# Shaping a minibinder against a DUF397 domain

A patch of greasy side chains bordered by charges poses a double problem: a binder must cover the nonpolar surface while offering partners to the polar groups it takes out of water. Such a site lies across the strands, helices and loops of this target, a DUF397 domain-containing protein from Catenuloplanes.

The target sequence, possibly one domain of the protein: MITHIPDASTIAVEWHKSSRSASHGQCLEVADLGDTIALRNSREPTGPALVLTVGEMEAFVEGAKSGEFDRYYIFRR

The starting binder, a helical chain of 89 residues: MSKKKKALRAMVRIVKFILQNMIGKLSDEEFEELDSLENVEDNDEEIDKRMEKLARILNKKADEEGDDEAFADAIEDLLAAAEEAEKSS

Predicted complex (target, then binder):
């Protein structure tokens, strides 16, 4: 399975960006590729894209929303 | 593969991506250390140990560089973008 795409601009689908993103800041954008999703830096559309399975992404999001991973975030200062 | 293992792999891959491609402060040694966390048995105890090690690596980088807000912002933006993608269809 592909886990990395060297040039994110070759991904010809709609990229989703949160309304939280500052107009001048970097943010992660998400593209739905079907069974996988792609992530890119909004400021580097020709840079690499990370590819995750939908199941991996869902597990990450569900863990974050449920607070299961909160202890890991709080270790950063 | 369990949900917990999937989440660990996703988190490690996302962390590597953010540090390498958005913040730009990831040494080859740090990349390899993070990369090693993905190779884990599907065992709750081993997965928890890898998540704790991931957190320690992130805390060390935050202490050294002071870029913890940029990393936290990237994670929160990702979570919000994933929610937007879910709502759109």
């Amino acid at each position: 399975m592909i886990t990395h795409i060297p040039d994110a601009s070759t991904i010809a689908v709609e990229w989703h960006k949160s309304s939280r993103s500052a107009s001048h800041g970097q943010c992660l954008e998400v593209a739905d590729l079907g069974d996988t999703i792609a992530l890119r830096n909004s400021r580097e559309p020709t840079g690499p894209a990370l590819v995750l399975t939908v199941g991996e992404m869902e597990a990450f999001v569900e863990g974050a929303k449920s607070g299961e991973f909160d202890r890991y975030y709080i270790f950063r200062r | 593969m369990s949900k917990k293992k999937k989440a660990l792999r996703a988190m490690v891959r996302i962390v590597k991506f953010i540090l390498q491609n958005m913040i730009g402060k990831l040494s080859d040694e740090e990349f390899e250390e993070l990369d090693s966390l993905e190779n884990v048995e599907d065992n709750d105890e081993e997965i928890d140990k890898r998540m704790e090690k991931l957190a320690r690596i992130l805390n060390k980088k935050a202490d050294e560089e002071g870029d913890d807000e940029a990393f936290a912002d990237a994670i929160e933006d990702l979570l919000a973008a994933a929610e937007e993608a879910e709502k759109s269809s």

All structures here are models, and the binding effects are predictions from scoring them, not measurements. Every mutation is in the binder, and each design is made from and compared with the incumbent, the best design so far.

## Helix 4 and the end of helix 1

What happens with Leu79 to Pro and Glu83 to Asp?

Result: The design ranks about level with the incumbent, which stays. In helix 4, Leu79 lies against target Phe60, Val61 and Ala64, whereas proline reaches only Val61. Asp83 preserves the salt bridge to target Lys65. Proline usually disrupts helices, and the contacts do not explain why it is tolerated here.

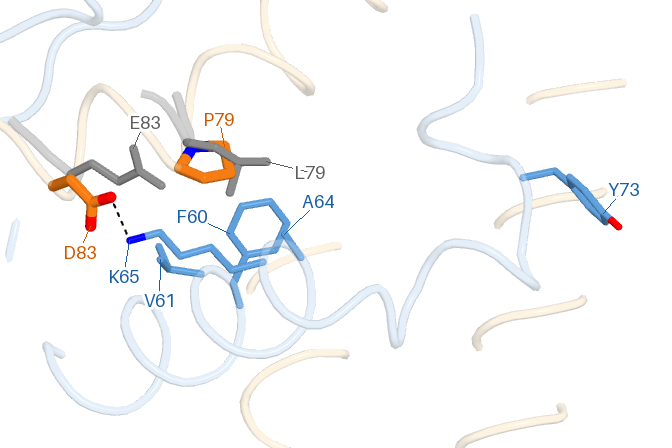
Leu79 to Pro and Glu83 to Asp near target Phe60, Val61, Ala64 and Lys65, with old side chains gray, new ones orange and target residues blue. These views use one predicted model apiece and draw its polar contacts as dashes; a bond that most other predictions lack is treated as absent in the text.

How does the binder fare with Ala74 to Ser and Ala80 to Asp?

Result: It outperforms the incumbent in silico, and both mutations are kept. Ala80 simply rests on target Ser18 and Arg20; aspartate adds a hydrogen bond to the first and a salt bridge to the second. That polar match is the likelier cause, since position 74 only grazes target Leu28 before and after.

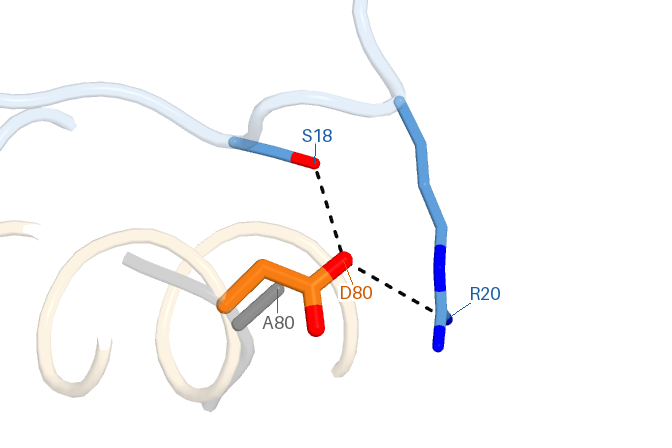
Ala80 to Asp beside target Ser18 and Arg20.

What follows from Met22 to Ser with Leu58 to Tyr?

Result: The pair is predicted to weaken binding. Met22, in helix 1, spreads over target Gln26, Cys27, Leu28 and Asn41, but serine retains only the backbone hydrogen bond to Gln26. In helix 3, Tyr58 loosens leucine's contact with target Ile74. Either loss of packing could be responsible.

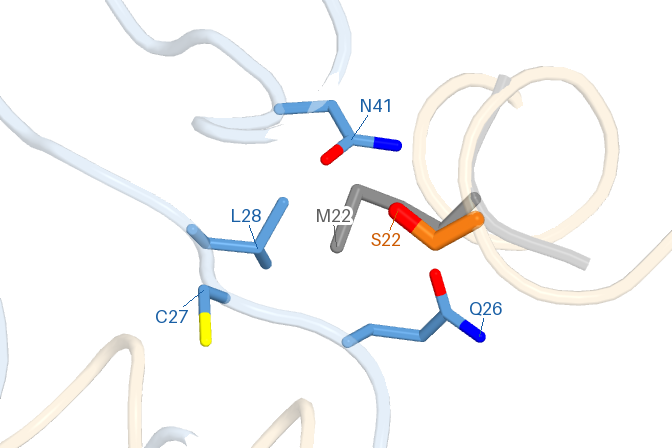
Met22 to Ser near target Gln26, Cys27, Leu28 and Asn41.

What do Ala62 to Leu and Ala85 to Leu do?

Result: This design is expected to be a stronger binder and becomes the incumbent. Ala85 touches only target His16, while leucine extends to Val30 and Asp32, plausibly covering more of the strand surface. Leu62 merely brushes target Arg76. New hydrogen bonds from binder Asn59 to the target Tyr73 backbone and binder Ser88 to His16 may also contribute.

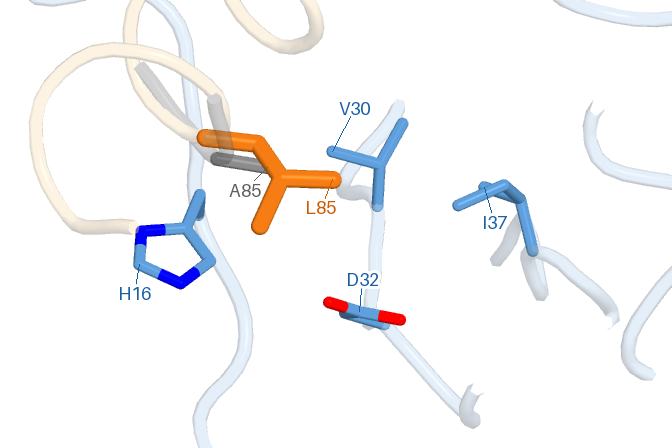
Ala85 to Leu among target His16, Val30, Asp32 and Ile37.

## The nonpolar center and its polar border

How do Lys4 to Ile and Met11 to Trp compare?

Result: The design ranks far lower. Ile4 removes a positive charge near target Arg71 but makes little contact itself. Met11 nestles among target Phe60, Phe69, Ile74 and Phe75, and tryptophan loses Phe69. A flexible chain may fit this aromatic cluster better than a broad, rigid ring.

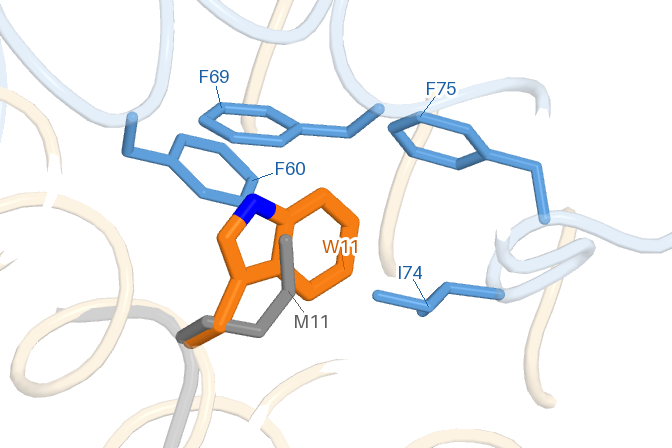
Met11 to Trp among target Phe60, Phe69, Ile74 and Phe75.

What comes of Ile18 to Tyr and Ala81 to Trp?

Result: By the model, this design is less likely to bind. Ile18 sits on target Leu28, whereas tyrosine finds no stable partner. Trp81 keeps alanine's contact with target Val30 and trades Lys17 for His16, Asp32 and Ile37. The bulk may shift the binder, since its Arg9 also loses a salt bridge to target Glu56.

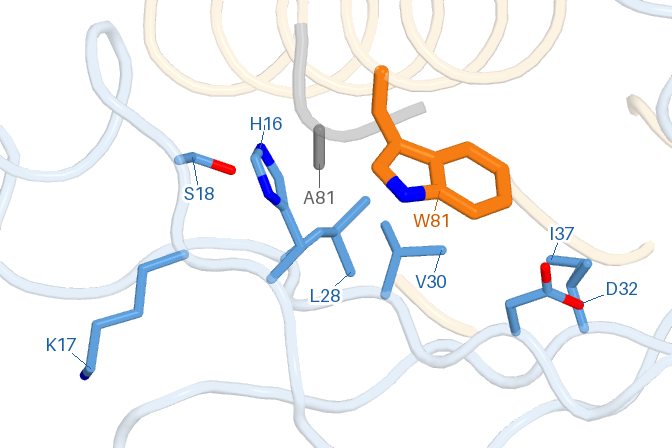
Ala81 to Trp near target His16, Lys17, Val30, Asp32 and Ile37.

Where do Arg13 to Lys and Asp80 to Ala leave the binder?

Result: It underperforms in silico. Lysine reproduces arginine's packing on target Leu50 and Leu52 and its salt bridge to Glu56. Ala80, however, gives up the hydrogen bond to target Ser18 and the salt bridge to Arg20. Together with the earlier gain, this points to the value of the carboxylate.

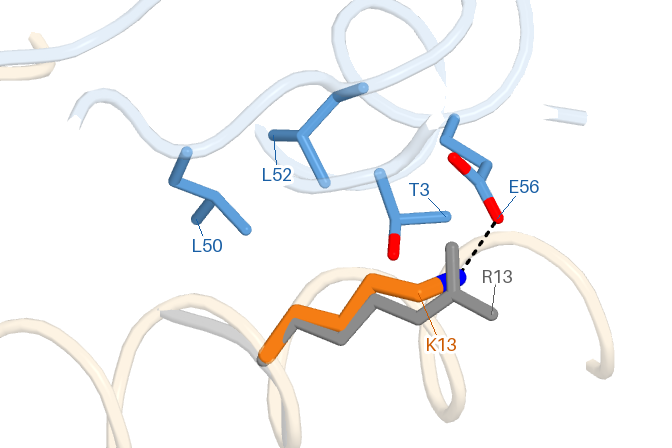
Arg13 to Lys near target Thr3, Leu50, Leu52 and Glu56.

What is the effect of Glu76 to Arg with Ser89 to Gln?

Result: The pair is predicted to strengthen binding, and both mutations carry forward. Binder Glu76 only skims target Arg20, and its replacement has no lasting contact. At the binder's tail, glutamine hydrogen-bonds to target Asp32 where serine made no steady contact, so the longer reach may account for the gain.

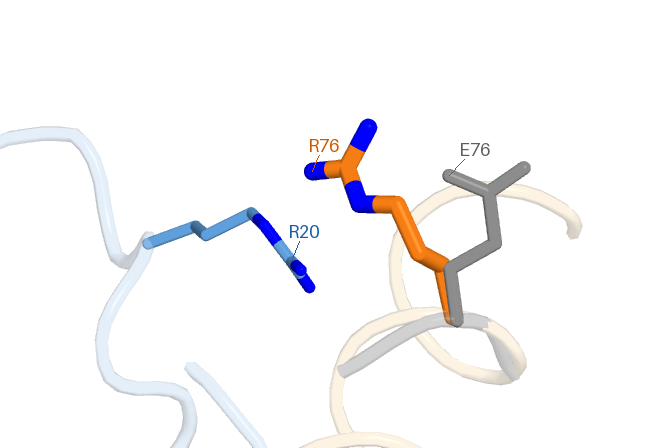
Glu76 to Arg beside target Arg20.

## Leucines and isoleucines facing the center

What happens when Ile18 to Tyr accompanies Leu79 to Tyr?

Result: The design is expected to be a much weaker binder. Tyr18 again abandons target Leu28. Tyr79 keeps target Val61 and Ala64 but exchanges Phe60 for Lys65. Pro79 also lost Phe60 without evident cost, so tyrosine's bulk or the change at position 18 is a more plausible cause.

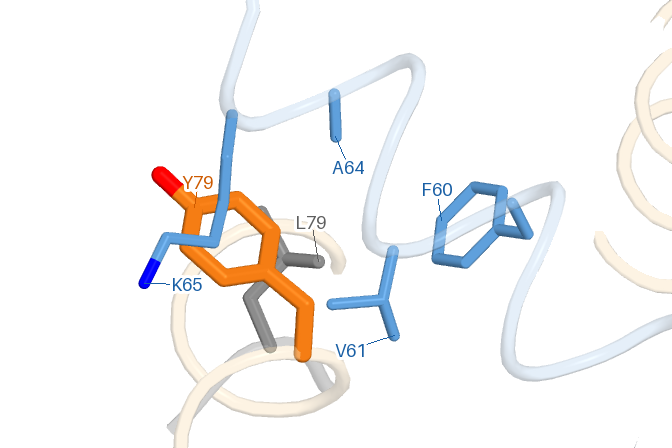
Leu79 to Tyr near target Phe60, Val61, Ala64 and Lys65.

How does the model treat Arg13 to Leu and Leu78 to Asn?

Result: It rates binding as far less likely. Leu13 still covers target Leu50 and Leu52 but cannot pair with Glu56. Leu78 fits among target Leu28, Leu39, Met57 and Phe60, while asparagine keeps only Leu28. Placing an amide in such oily surroundings probably compounds the lost salt bridge.

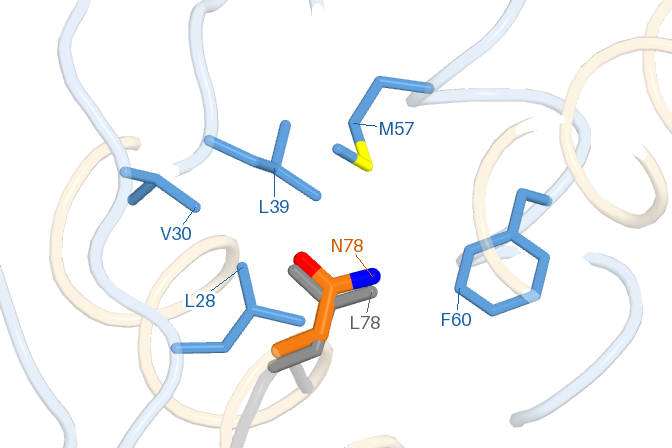
Leu78 to Asn among target Leu28, Leu39, Met57 and Phe60.

What about Leu54 to Thr and Leu79 to Lys?

Result: This design underperforms by a wide margin in silico. Thr54 drops a faint contact with target Ile74. Lys79 keeps target Val61, leaves Phe60 and Ala64, and lies against Lys65. Like charges side by side may be costly, a problem that uncharged proline did not present.

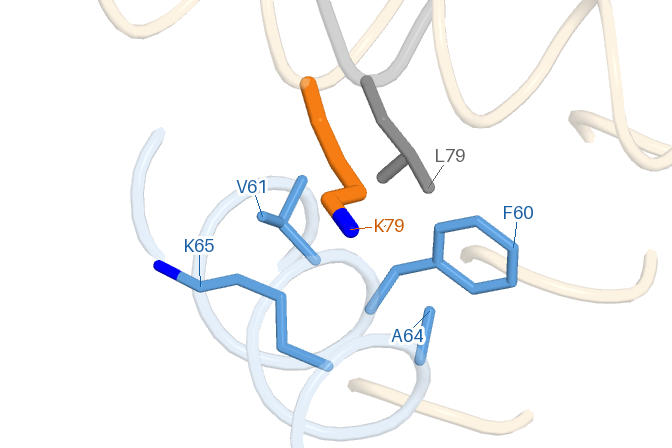
Leu79 to Lys near target Phe60, Val61, Ala64 and Lys65.

How do Ile14 to Tyr and Asp68 to Phe perform?

Result: The design ranks lower. Tyr14 keeps target Phe60 but swaps Leu52 for Leu28 and Leu39, both of which binder Phe17 loses, suggesting that the rings compete for space. Phe68 rests on target Arg76 and Arg77 but forfeits aspartate's salt bridge to the former.

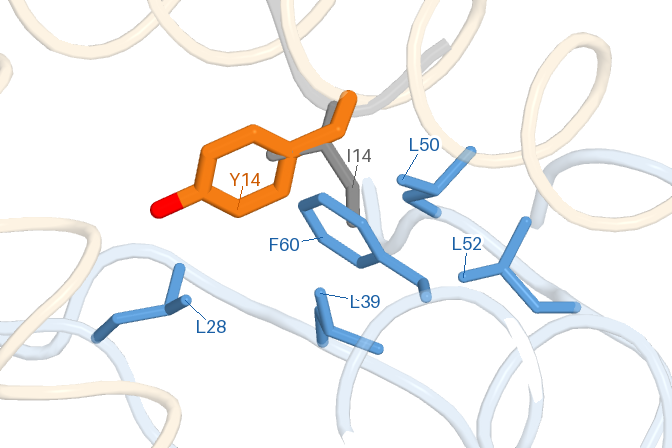
Ile14 to Tyr among target Leu28, Leu39, Leu52 and Phe60.

## Helix 3 and the strand surface

What changes with Asn59 to His and Ser74 to Arg?

Result: Predicted binding is essentially unchanged, and neither mutation is kept. Histidine preserves the hydrogen bond to the target Tyr73 backbone and packs on that residue, but loses asparagine's hydrogen bond to target Arg76. Arg74 replaces a glancing contact with target Leu28 with a hydrogen bond to the Gln26 backbone. Gain and loss may cancel.

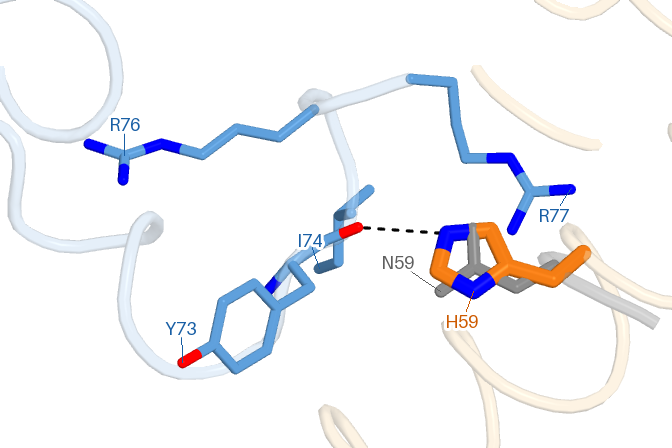
Asn59 to His near target Tyr73, Ile74, Arg76 and Arg77.

What do Leu58 to Trp and Ala81 to Tyr bring?

Result: They are predicted to weaken binding sharply. Trp58 turns a light touch on target Ile74 into packing and a hydrogen bond to its backbone. Tyr81 keeps target Val30 and exchanges Lys17 for His16. Binder Lys3 and Lys6 meanwhile lose packing on the target's helix, hinting that the large rings displace the binder.

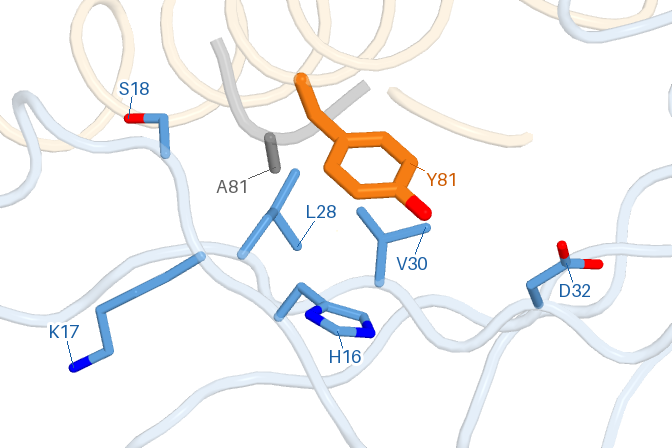
Ala81 to Tyr near target His16, Lys17 and Val30.

How does Glu52 to Leu with Leu85 to Phe turn out?

Result: A weaker binder is expected. Position 52 lies on target Tyr72 either way. Phe85 keeps target Asp32 but loses leucine's contacts with His16 and Val30, and binder Gln89 no longer hydrogen-bonds to Asp32. A branched side chain seems to suit this spot better than a flat ring.

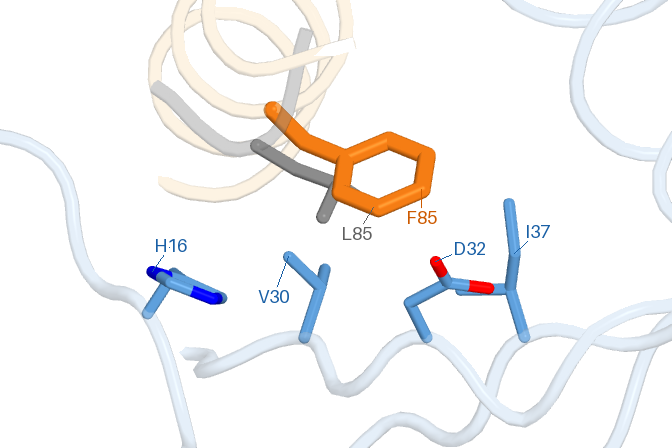
Leu85 to Phe near target His16, Val30 and Asp32.

What follows Asp48 to Trp and Ala81 to Leu?

Result: The design ranks well below the incumbent. Asp48, in helix 3, forms a salt bridge with target Arg71 and a hydrogen bond with Tyr72; tryptophan only packs on Tyr72. Leu81 adds target His16 and Ser18 to alanine's contacts, but the extra surface may mean crowding, as suspected for the rings there.

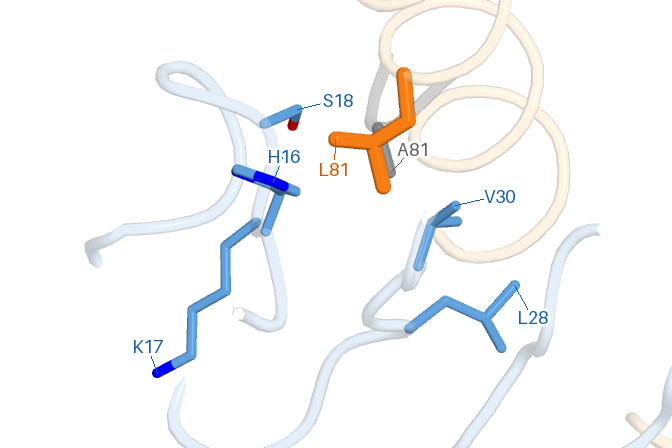
Ala81 to Leu near target His16, Lys17, Ser18 and Val30.

How do Asn21 to Thr and Asp48 to Leu fare?

Result: By the model, the design is much less likely to bind. Position 21 keeps its backbone hydrogen bond to target Asn41. Leu48, like tryptophan, touches target Tyr72 but loses both polar links, making the missing carboxylate a common suspect. Binder Asp80 also detaches from target Ser18.

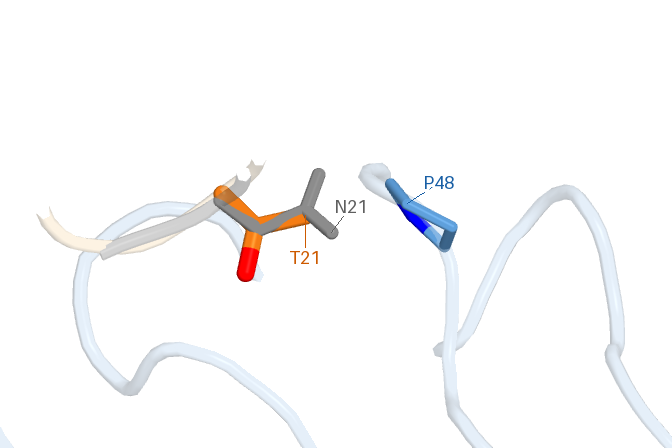
Asn21 to Thr beside target Pro48.

## Around the target's loops

What is predicted for Phe17 to Leu and Leu58 to Asp?

Result: The design falls far behind in silico. Phe17 spans target Leu28, Leu39, Arg40, Pro48, Ala49 and Leu50, while the smaller leucine reaches only the target's leucines. Asp58 presses a charge against nonpolar target Ile74, and binder Asn59 loses its hydrogen bonds. Both mutations plausibly contribute.

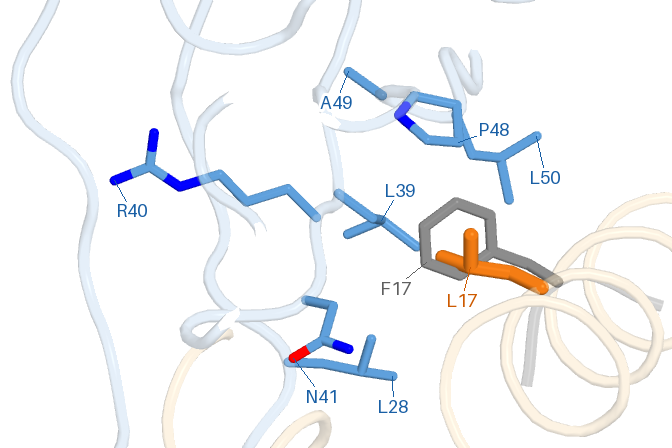
Phe17 to Leu among target Leu28, Leu39, Arg40, Pro48, Ala49 and Leu50.

What happens with Ile23 to Leu and Arg76 to Glu?

Result: The ranking scarcely moves, so the incumbent stays. Position 23 has no stable target contact either way. Restored Glu76 forms salt bridges with target Arg20 and Arg77 that arginine lacked, yet brings no evident benefit. This suggests that Gln89 supplied the earlier gain shared with Glu76 to Arg.

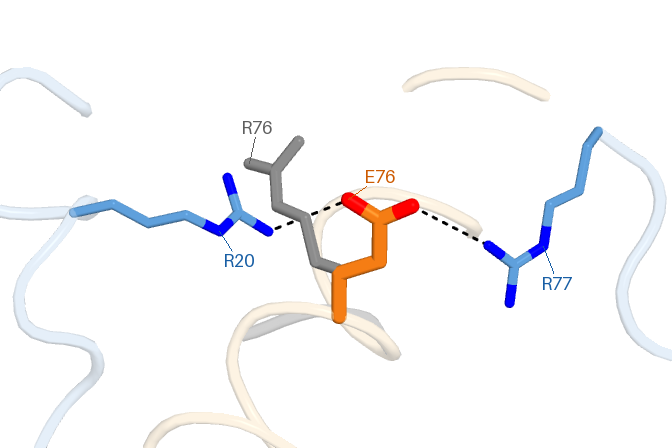
Binder Arg76 to Glu near target Arg20 and Arg77.

## What this target wants

The best design combines Ala62 to Leu, Ala74 to Ser, Glu76 to Arg, Ala80 to Asp, Ala85 to Leu and Ser89 to Gln. It ranks far above the start, with a confidently predicted interface.

Its sequence: MSKKKKALRAMVRIVKFILQNMIGKLSDEEFEELDSLENVEDNDEEIDKRMEKLARILNKKLDEEGDDEAFADSIRDLLDAAEELEKSQ

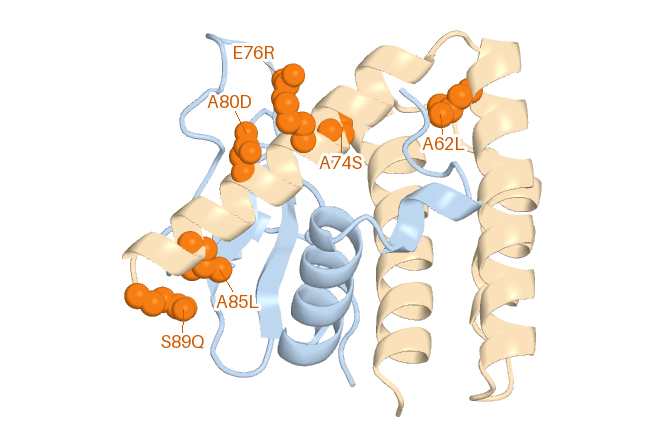
The whole final complex, target pale blue and binder pale orange, with side chains that differ from the start as orange spheres.

Because mutations come in pairs, preferences at single positions are inferences. The predictions favor a closely fitted nonpolar center: binder Met11, Ile14, Phe17, Ile18, Met22 and Leu78 covering the surface around target Leu28, Leu39, Leu52, Phe60 and Phe69. Near target Val30, they favor a small alanine at binder position 81 and leucine at 85.

At the border, they favor matched polar groups: binder Asp80 for target Ser18 and Arg20, Asp48 for target Arg71 and Tyr72, a positive residue at 13 for target Glu56, and Gln89 for target Asp32. Binder position 76 appears to accept either charge.

The predictions argue against larger rings at binder positions 11, 14, 18 and 85, added bulk at 81, smaller side chains at 17 and 22, an amide at 78, tyrosine or lysine at 79, rings or a negative charge at 58, and replacing the aspartates at 48 and 80 with nonpolar residues.